The target is elongation factor 1-beta from a Candidatus Aenigmatarchaeota archaeon, a nucleotide exchange factor in protein synthesis. The site spans several beta strands and their neighbouring loops, and the binder is a 125-residue nanobody.

Target sequence: MGQATVIVTYKITPEGLEVDIEKLKKALQKFKPQKLEIEPIAFGLNAIKMVKVLPEIEGEADKLAAEIEKLPGVQTVDIIEMTRGL

Starting nanobody: QVQLVESGGGLVQAGGSLRLACIASGRNTKLIAVAWFRQAPGKEREFVAAIVLSDGTKYYGESVKGRFTISRDNAKNTVYLQMNRLKPEDTAVYFCAATRYDDDDDDQDNSEIFWGQGTQVTVSS

Predicted starting complex, target first:
């Protein structure tokens, strides 16, 4: 019996230019993501992409998004991709 | 090259609203983002807001968050800045800026910034 999983990609948008992006990246490590990458955008703005494998259970991806939104300096969290991990 | 033209500036009383527009023209160049900056007399240029064109992600400076809204109209190559609840401290020249990737081979420069000429916003008390 294989455990059903999903691979979720989050885009984490910081609050403007003043957020210490390295500190935010460090705080995200507590979620033990498979991939965590600072993505430079323009004008000194950044986004963070976080890839996390989760159980394929209703609400789990949204629950993690809500936890990420509680972190200081996070403006929004968007799920931009979700694929089955199998 | 990309050319940016700002419009919509003017004189408004405190508490009022203005809507700025930034119109991009020129060769069909893939832009990454469009932003508004402002500069008051004797002060350094300050980030106001930005929108990422691929996905619509928006960023705001702390001093304008909750009062200003950036948006775009893809059909018109236009980015707007809706400015509500204006304060005298918002008085400045507002500049539109845009970036794109540069395909040039000597490129530490993954993006080039294009600036408009600016539009004056004056908020009277």
């Amino acid at each position: 019996m294989g455990q059903a999983t999903v691979i979720v990609t989050y885009k984490i948008t910081p609050e403007g230019l003043e957020v210490d992006i390295e500190k935010l990246k460090k705080a995200l490590q507590k979620f033990k993501p498979q991939k965590l990458e600072i993505e430079p955008i323009a004008f000194g703005l950044n986004a963070i992409k976080m890839v996390k494998v989760l159980p394929e259970i209703e609400g789990e991806a949204d629950k993690l998004a809500a936890e990420i939104e509680k972190l200081p300096g996070v403006q929004t969290v968007d799920i931009i991709e979700m694929t089955r991990g199998l | 090259q990309v050319q940016l033209v700002e419009s919509g500036g003017g004189l408004v009383q405190a508490g009022g609203s203005l809507r700025l527009a930034c119109i991009a023209s020129g060769r069909n160049t893939k832009l990454i983002a469009v932003a508004w900056f402002r500069q008051a007399p004797g002060k350094e240029r300050e980030f106001v807001a930005a929108i990422v064109l691929s996905d619509g992600t928006k960023y705001y400076g702390e001093s304008v968050k909750g009062r200003f809204t950036i948006s775009r109209d893809n059909a018109k190559n236009t980015v707007y800045l809706q400015m509500n609840r204006l304060k005298p401290e918002d008085t400045a020249v507002y500049f539109c800026a845009a970036t794109r990737y540069d395909d040039d081979d000597d490129d530490q420069d993954n993006s080039e910034i294009f600036w408009g000429q600016g539009t004056q916003v004056t908020v009277s008390s």

Numbering is sequential along each chain and follows no antibody scheme. All structures and binding effects here are predicted, not measured.

At the start, the target's loop residue F43 sits among binder residues A33, A35, F37, A97, T99 and I113, while CDR2 lies against the adjacent strands. Each trial mutates the reference, meaning the best design so far, and only improvements are carried forward.

Trial 1 makes D55N in CDR2, where the aspartate forms a salt bridge with target K11. My read of the prediction is a probable loss in affinity. The variant has no reliable pose, but losing the charge opposite the lysine is a plausible cause.

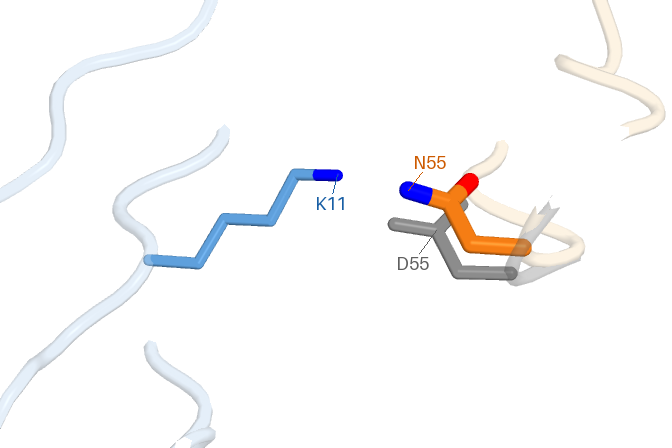
D55N beside target K11, with the old side chain gray, the new one orange and target residues blue. Here and below, any dashes link polar atoms that lie close in one sampled model; the discussion ignores those that don't recur across predictions.

Trial 2, Y59H, replaces a CDR2 tyrosine that rests on target T13, P14 and L45 and hydrogen-bonds to the N46 backbone. If you make this mutation, predicted binding drops sharply. The histidine cannot be placed with confidence; I suspect it is too short to span those contacts.

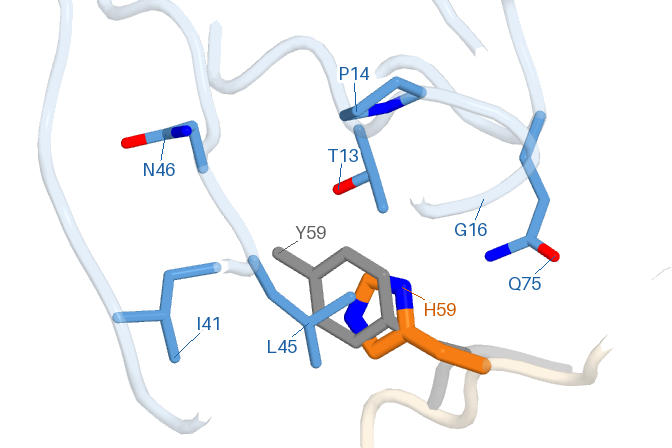
Y59H with target T13, P14, L45 and N46.

Trial 3 pairs A35L in CDR1 with A98H in CDR3. A35 lies against target F43, which A98 only grazes. This variant is predicted to bind far less tightly than the reference. No dependable pose emerges, and although crowding around F43 seems likely, either mutation could be responsible.

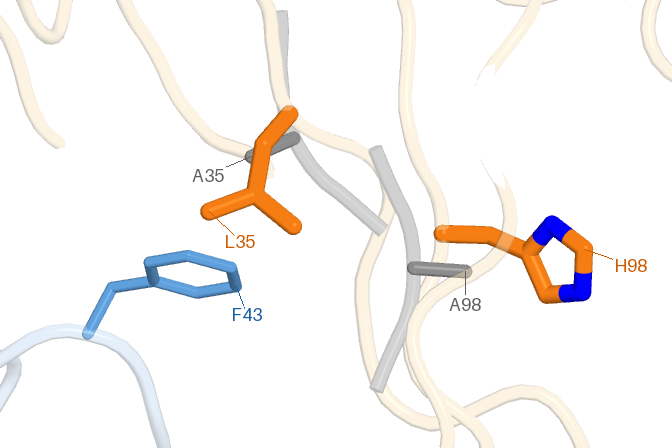
A35L and A98H around target F43.

Trial 4, A97L, enlarges a CDR3 alanine that also contacts target F43. The takeaway is that modelled binding deteriorates. The geometry is uncertain, but there may be little spare room beside the ring.

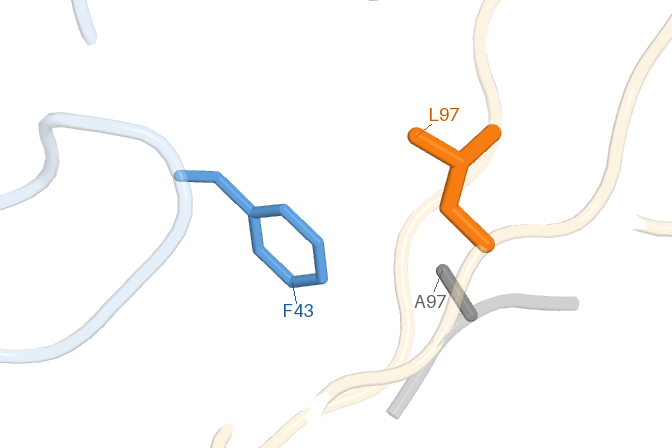
A97L next to target F43.

Trial 5 returns to the aspartate paired with target K11, this time with D55W. I read the prediction as a likely drop in affinity. Without a trustworthy pose, I can only infer that aromatic surface does not make up for the charge pair.

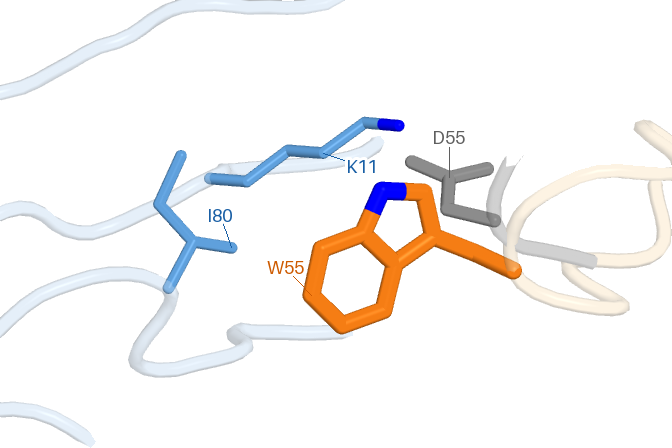
D55W with target K11 and I80.

Trial 6 combines Y59W, at the tyrosine on target T13, P14, L45 and N46, with A97M, at the alanine against F43. Make both, and computed binding goes down. The pose shifts, putting W59 on target A42, F43 and L45, and M97 and A50 on F43, while binder E62 and K65 approach target E18. Binder F37 loses F43, F47 loses L45, and T57 loses its hydrogen bond to K11. The methionine may displace the phenylalanine, but the two mutations cannot be separated here.

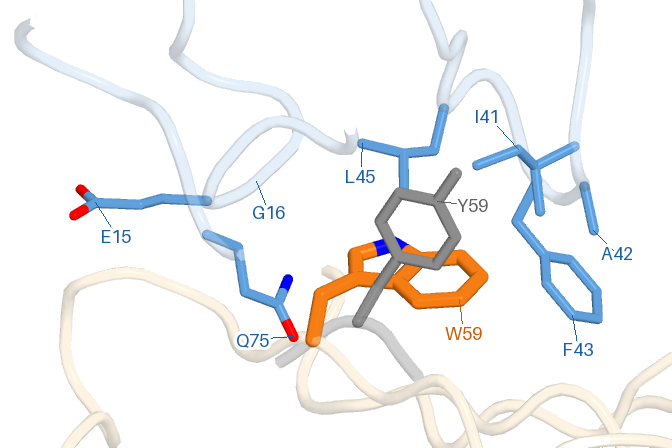
Y59W with target A42, F43 and L45.

Trial 7, D55S, puts a small hydroxyl side chain in place of the salt bridge to target K11. The variant is expected to bind less tightly than the reference. Its pose is unresolved, but three quite different neutral replacements now suggest that the charge matters in this reference.

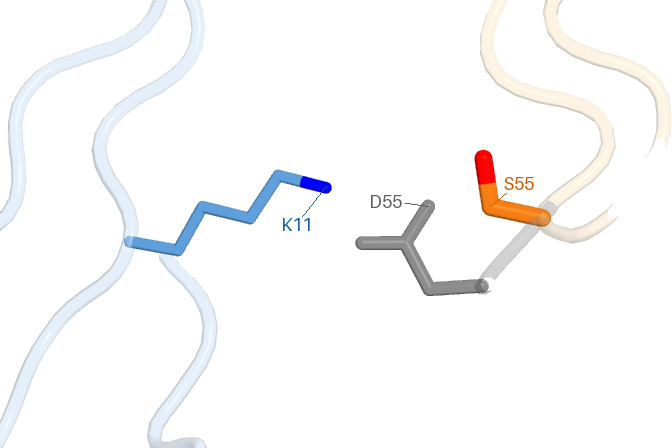
D55S near target K11.

Trial 8, Y59Q, swaps the ring lying on target T13, P14 and L45 for a flexible amide. The upshot is that predicted binding deteriorates badly. Again there is no firm pose, though together with histidine this suggests that the patch needs a large aromatic surface.

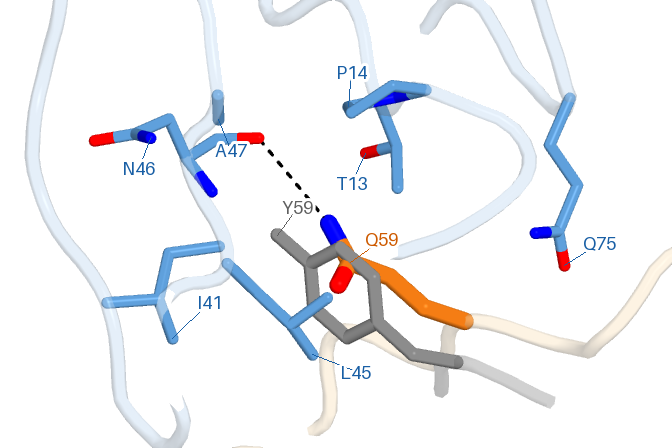
Y59Q among target T13, P14, L45 and N46.

Trial 9 makes T57L in CDR2 and I113V in CDR3. The threonine hydrogen-bonds to target K11, and the isoleucine leans on F43. My read is a probable loss in computed affinity. L57 finds target T13, but V113 hardly reaches F43. The binder's F47 contact with L45 and Y59 bond to N46 disappear, and its E62 nears the like-charged E18. Either the lost polar bonds or looser packing could explain the result.

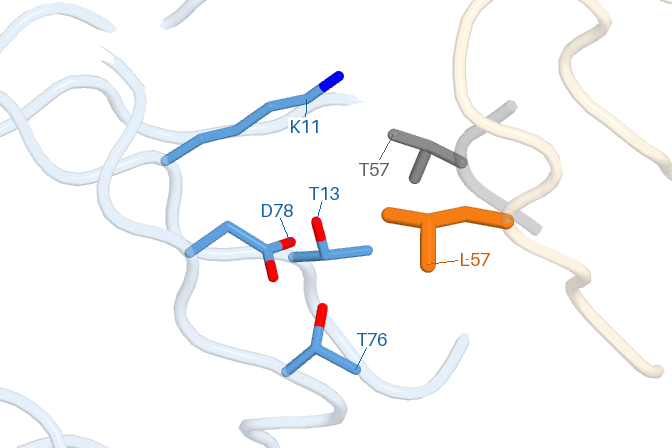
T57L with target K11, T13, T76 and D78.

Trial 10 makes I32Q and V34A in CDR1, at residues that merely brush target I41 and F43, respectively. If you make these, predicted binding stays about where it was. Q32 adds a hydrogen bond to the I41 backbone and A34 remains peripheral. The new bond may only repay the cost of shedding water. The starting design is still the reference.

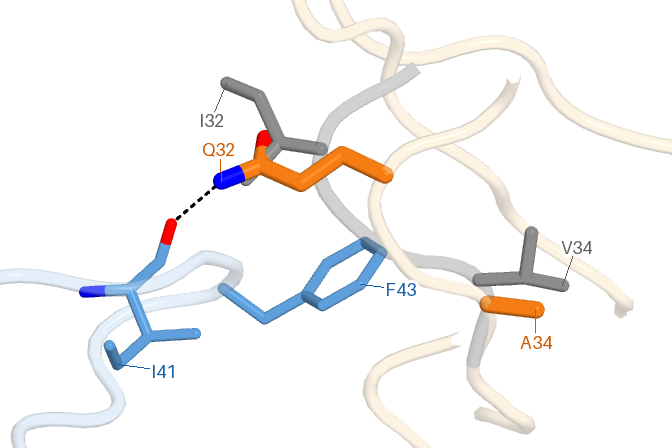
I32Q and V34A beside target I41 and F43.

Trial 11, T99E, changes a CDR3 threonine that touches target F43. This variant is predicted to bind more tightly and becomes the reference. E99 lies along A42 and F43 and hydrogen-bonds to the F43 backbone, while binder F47 picks up target G16. Glutamate probably suits this loop because its methylenes can pack while its carboxylate reaches the main chain.

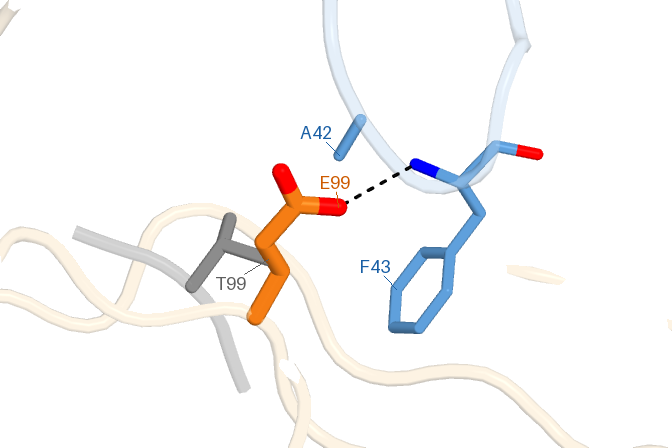
T99E with target A42 and F43.

Trial 12 makes N28I and V34M in CDR1. N28 has no lasting target contact, and V34 only skims F43. The takeaway is that modelled binding holds steady, so neither is kept. I28 stays out of contact and M34 remains marginal, which probably explains the indifference.

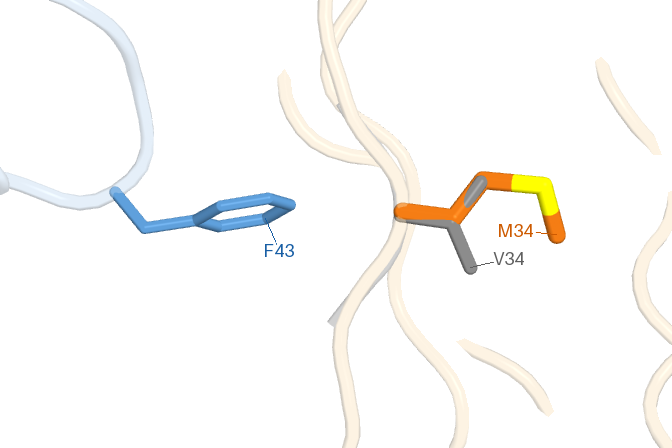
V34M near target F43.

Trial 13 combines K58S and Y59W in CDR2. K58 bonds through its backbone to target Q75, and Y59 covers T13, P14, L45 and N46. I read the prediction as a probable gain in affinity, and both join E99 in the reference. S58 keeps the backbone bond as the pose shifts and W59 settles on target G16, L17, A42 and L45. Framework K65 gains a salt bridge to target E18, although E62 also comes against that acid. Binder F47 gives up G16 and L45, and V52 leaves I41.

The broad indole plausibly bridges the two target loops. Still, tryptophan fared worse in trial 6, with different residues at 58, 97 and 99, so the credit belongs to the pair in this setting.

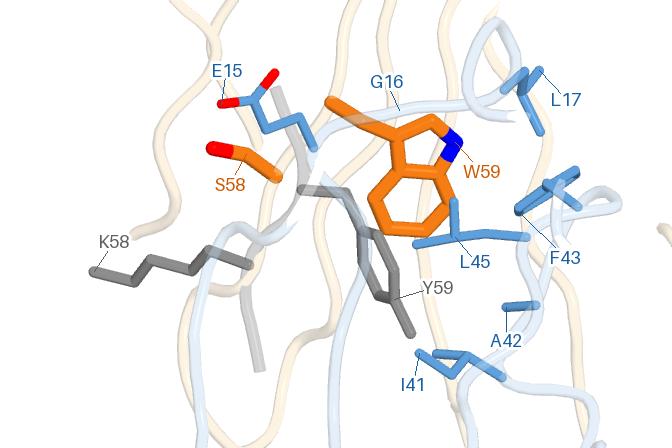
Y59W and K58S with target G16, L17, A42 and L45.

Trial 14, A97F, puts an aromatic ring where alanine meets target F43. Make this mutation, and expected binding falls steeply. F97 touches F43, but framework F37 no longer does, as also happened in the M97 variant. Every larger residue tried here has accompanied a loss, suggesting that bulk keeps F43 from seating properly.

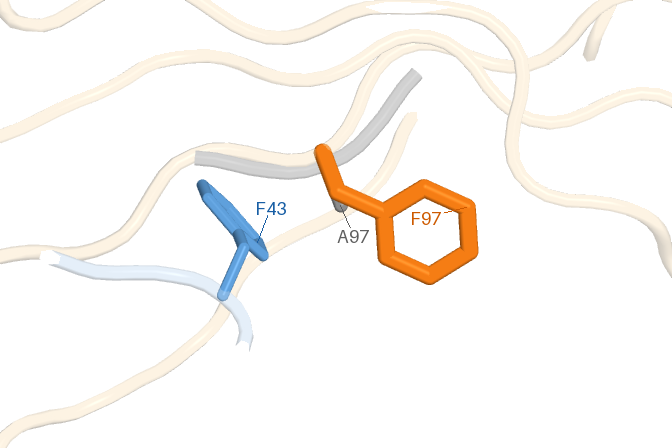
A97F beside target F43.

Trial 15, E99D, shortens the glutamate that contacts target A42 and F43 and bonds to the latter's backbone. The variant is computed to bind less tightly than the reference. D99 still touches F43 but loses both A42 and the hydrogen bond. Since the charge is unchanged, reach appears to be what counts.

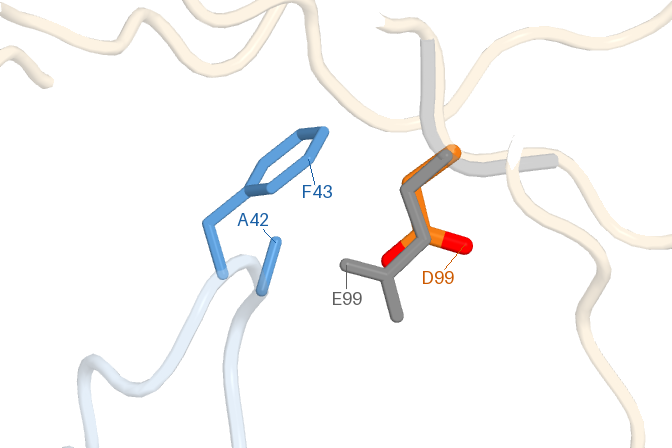
E99D with target A42 and F43.

Trial 16 pairs T57K in CDR2 with S111R in CDR3. T57 now only grazes target T13 and Q75, and S111 has no consistent partner. The upshot is that predicted binding improves, and both mutations enter the reference. K57 stretches over target T13 and T76 to form a salt bridge with D78, while R111 hydrogen-bonds to the I41 backbone. Both long side chains seem to reach partners the short ones could not, and either may supply the gain.

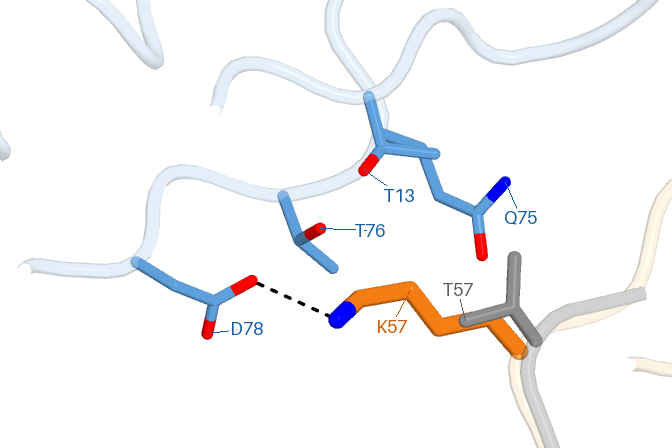
T57K with target T13, Q75, T76 and D78.

Trial 17 makes A50D and S58K in CDR2. A50 lightly touches target F43, and S58 holds the backbone bond to Q75. My read of the prediction is a large loss in affinity, so neither is kept. D50 sits at the fringe of A42 and F43, and K58 retains the bond. W59 trades target L17 and A42 for Q75 and a bond to the P14 backbone, while K57 leaves T13 and bonds to T76. A carboxylate beside a hydrophobic loop is probably costly, but the restored lysine may also disturb W59.

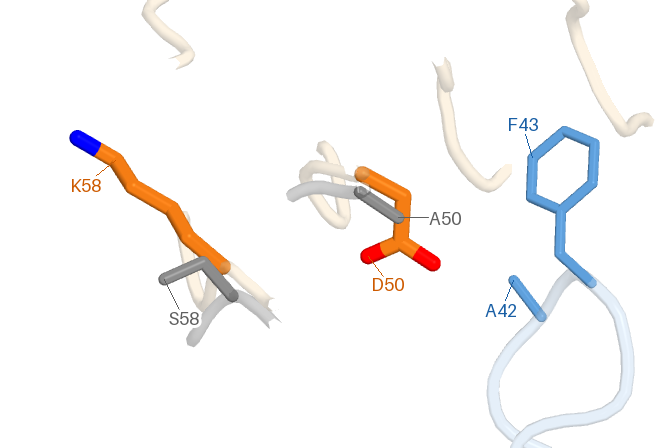
S58K and A50D with target A42 and F43.

The best design overall is that of trial 16, carrying T57K, K58S, Y59W, T99E and S111R. It is predicted to bind far better than the start, with a confidently modelled interface.

Final nanobody: QVQLVESGGGLVQAGGSLRLACIASGRNTKLIAVAWFRQAPGKEREFVAAIVLSDGKSWYGESVKGRFTISRDNAKNTVYLQMNRLKPEDTAVYFCAAERYDDDDDDQDNREIFWGQGTQVTVSS

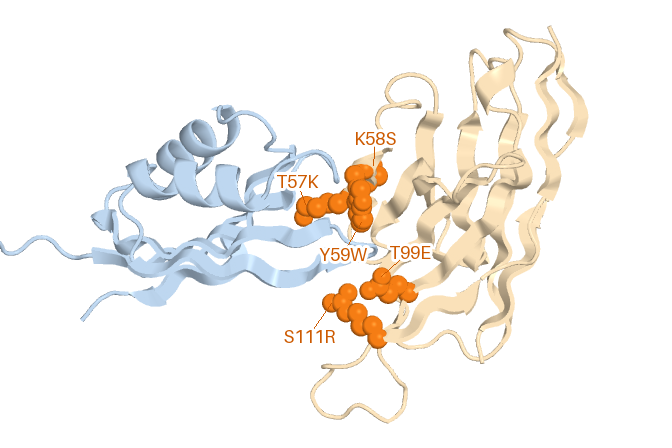
The final complex, with the target pale blue, the binder pale orange and side chains that differ from the start as orange spheres.

The predictions favor a binder that leaves target F43 a hydrophobic pocket, with small residues at 33, 35 and 97 and larger walls from F37 and I113. At 99 they favor glutamate, long enough to reach the F43 backbone. Position 59 prefers a large aromatic, with tryptophan doing best alongside serine at 58. Lysine at 57 and arginine at 111, tested only together, extend the interface to target D78 and I41.

They disfavor bulk at 97, smaller polar residues at 59, aspartate at 99 and, at least while it pairs with target K11, neutralizing D55. Enlarging A35, trimming I113 and placing an acid at 50 also look best avoided, though each was tried only with a second mutation.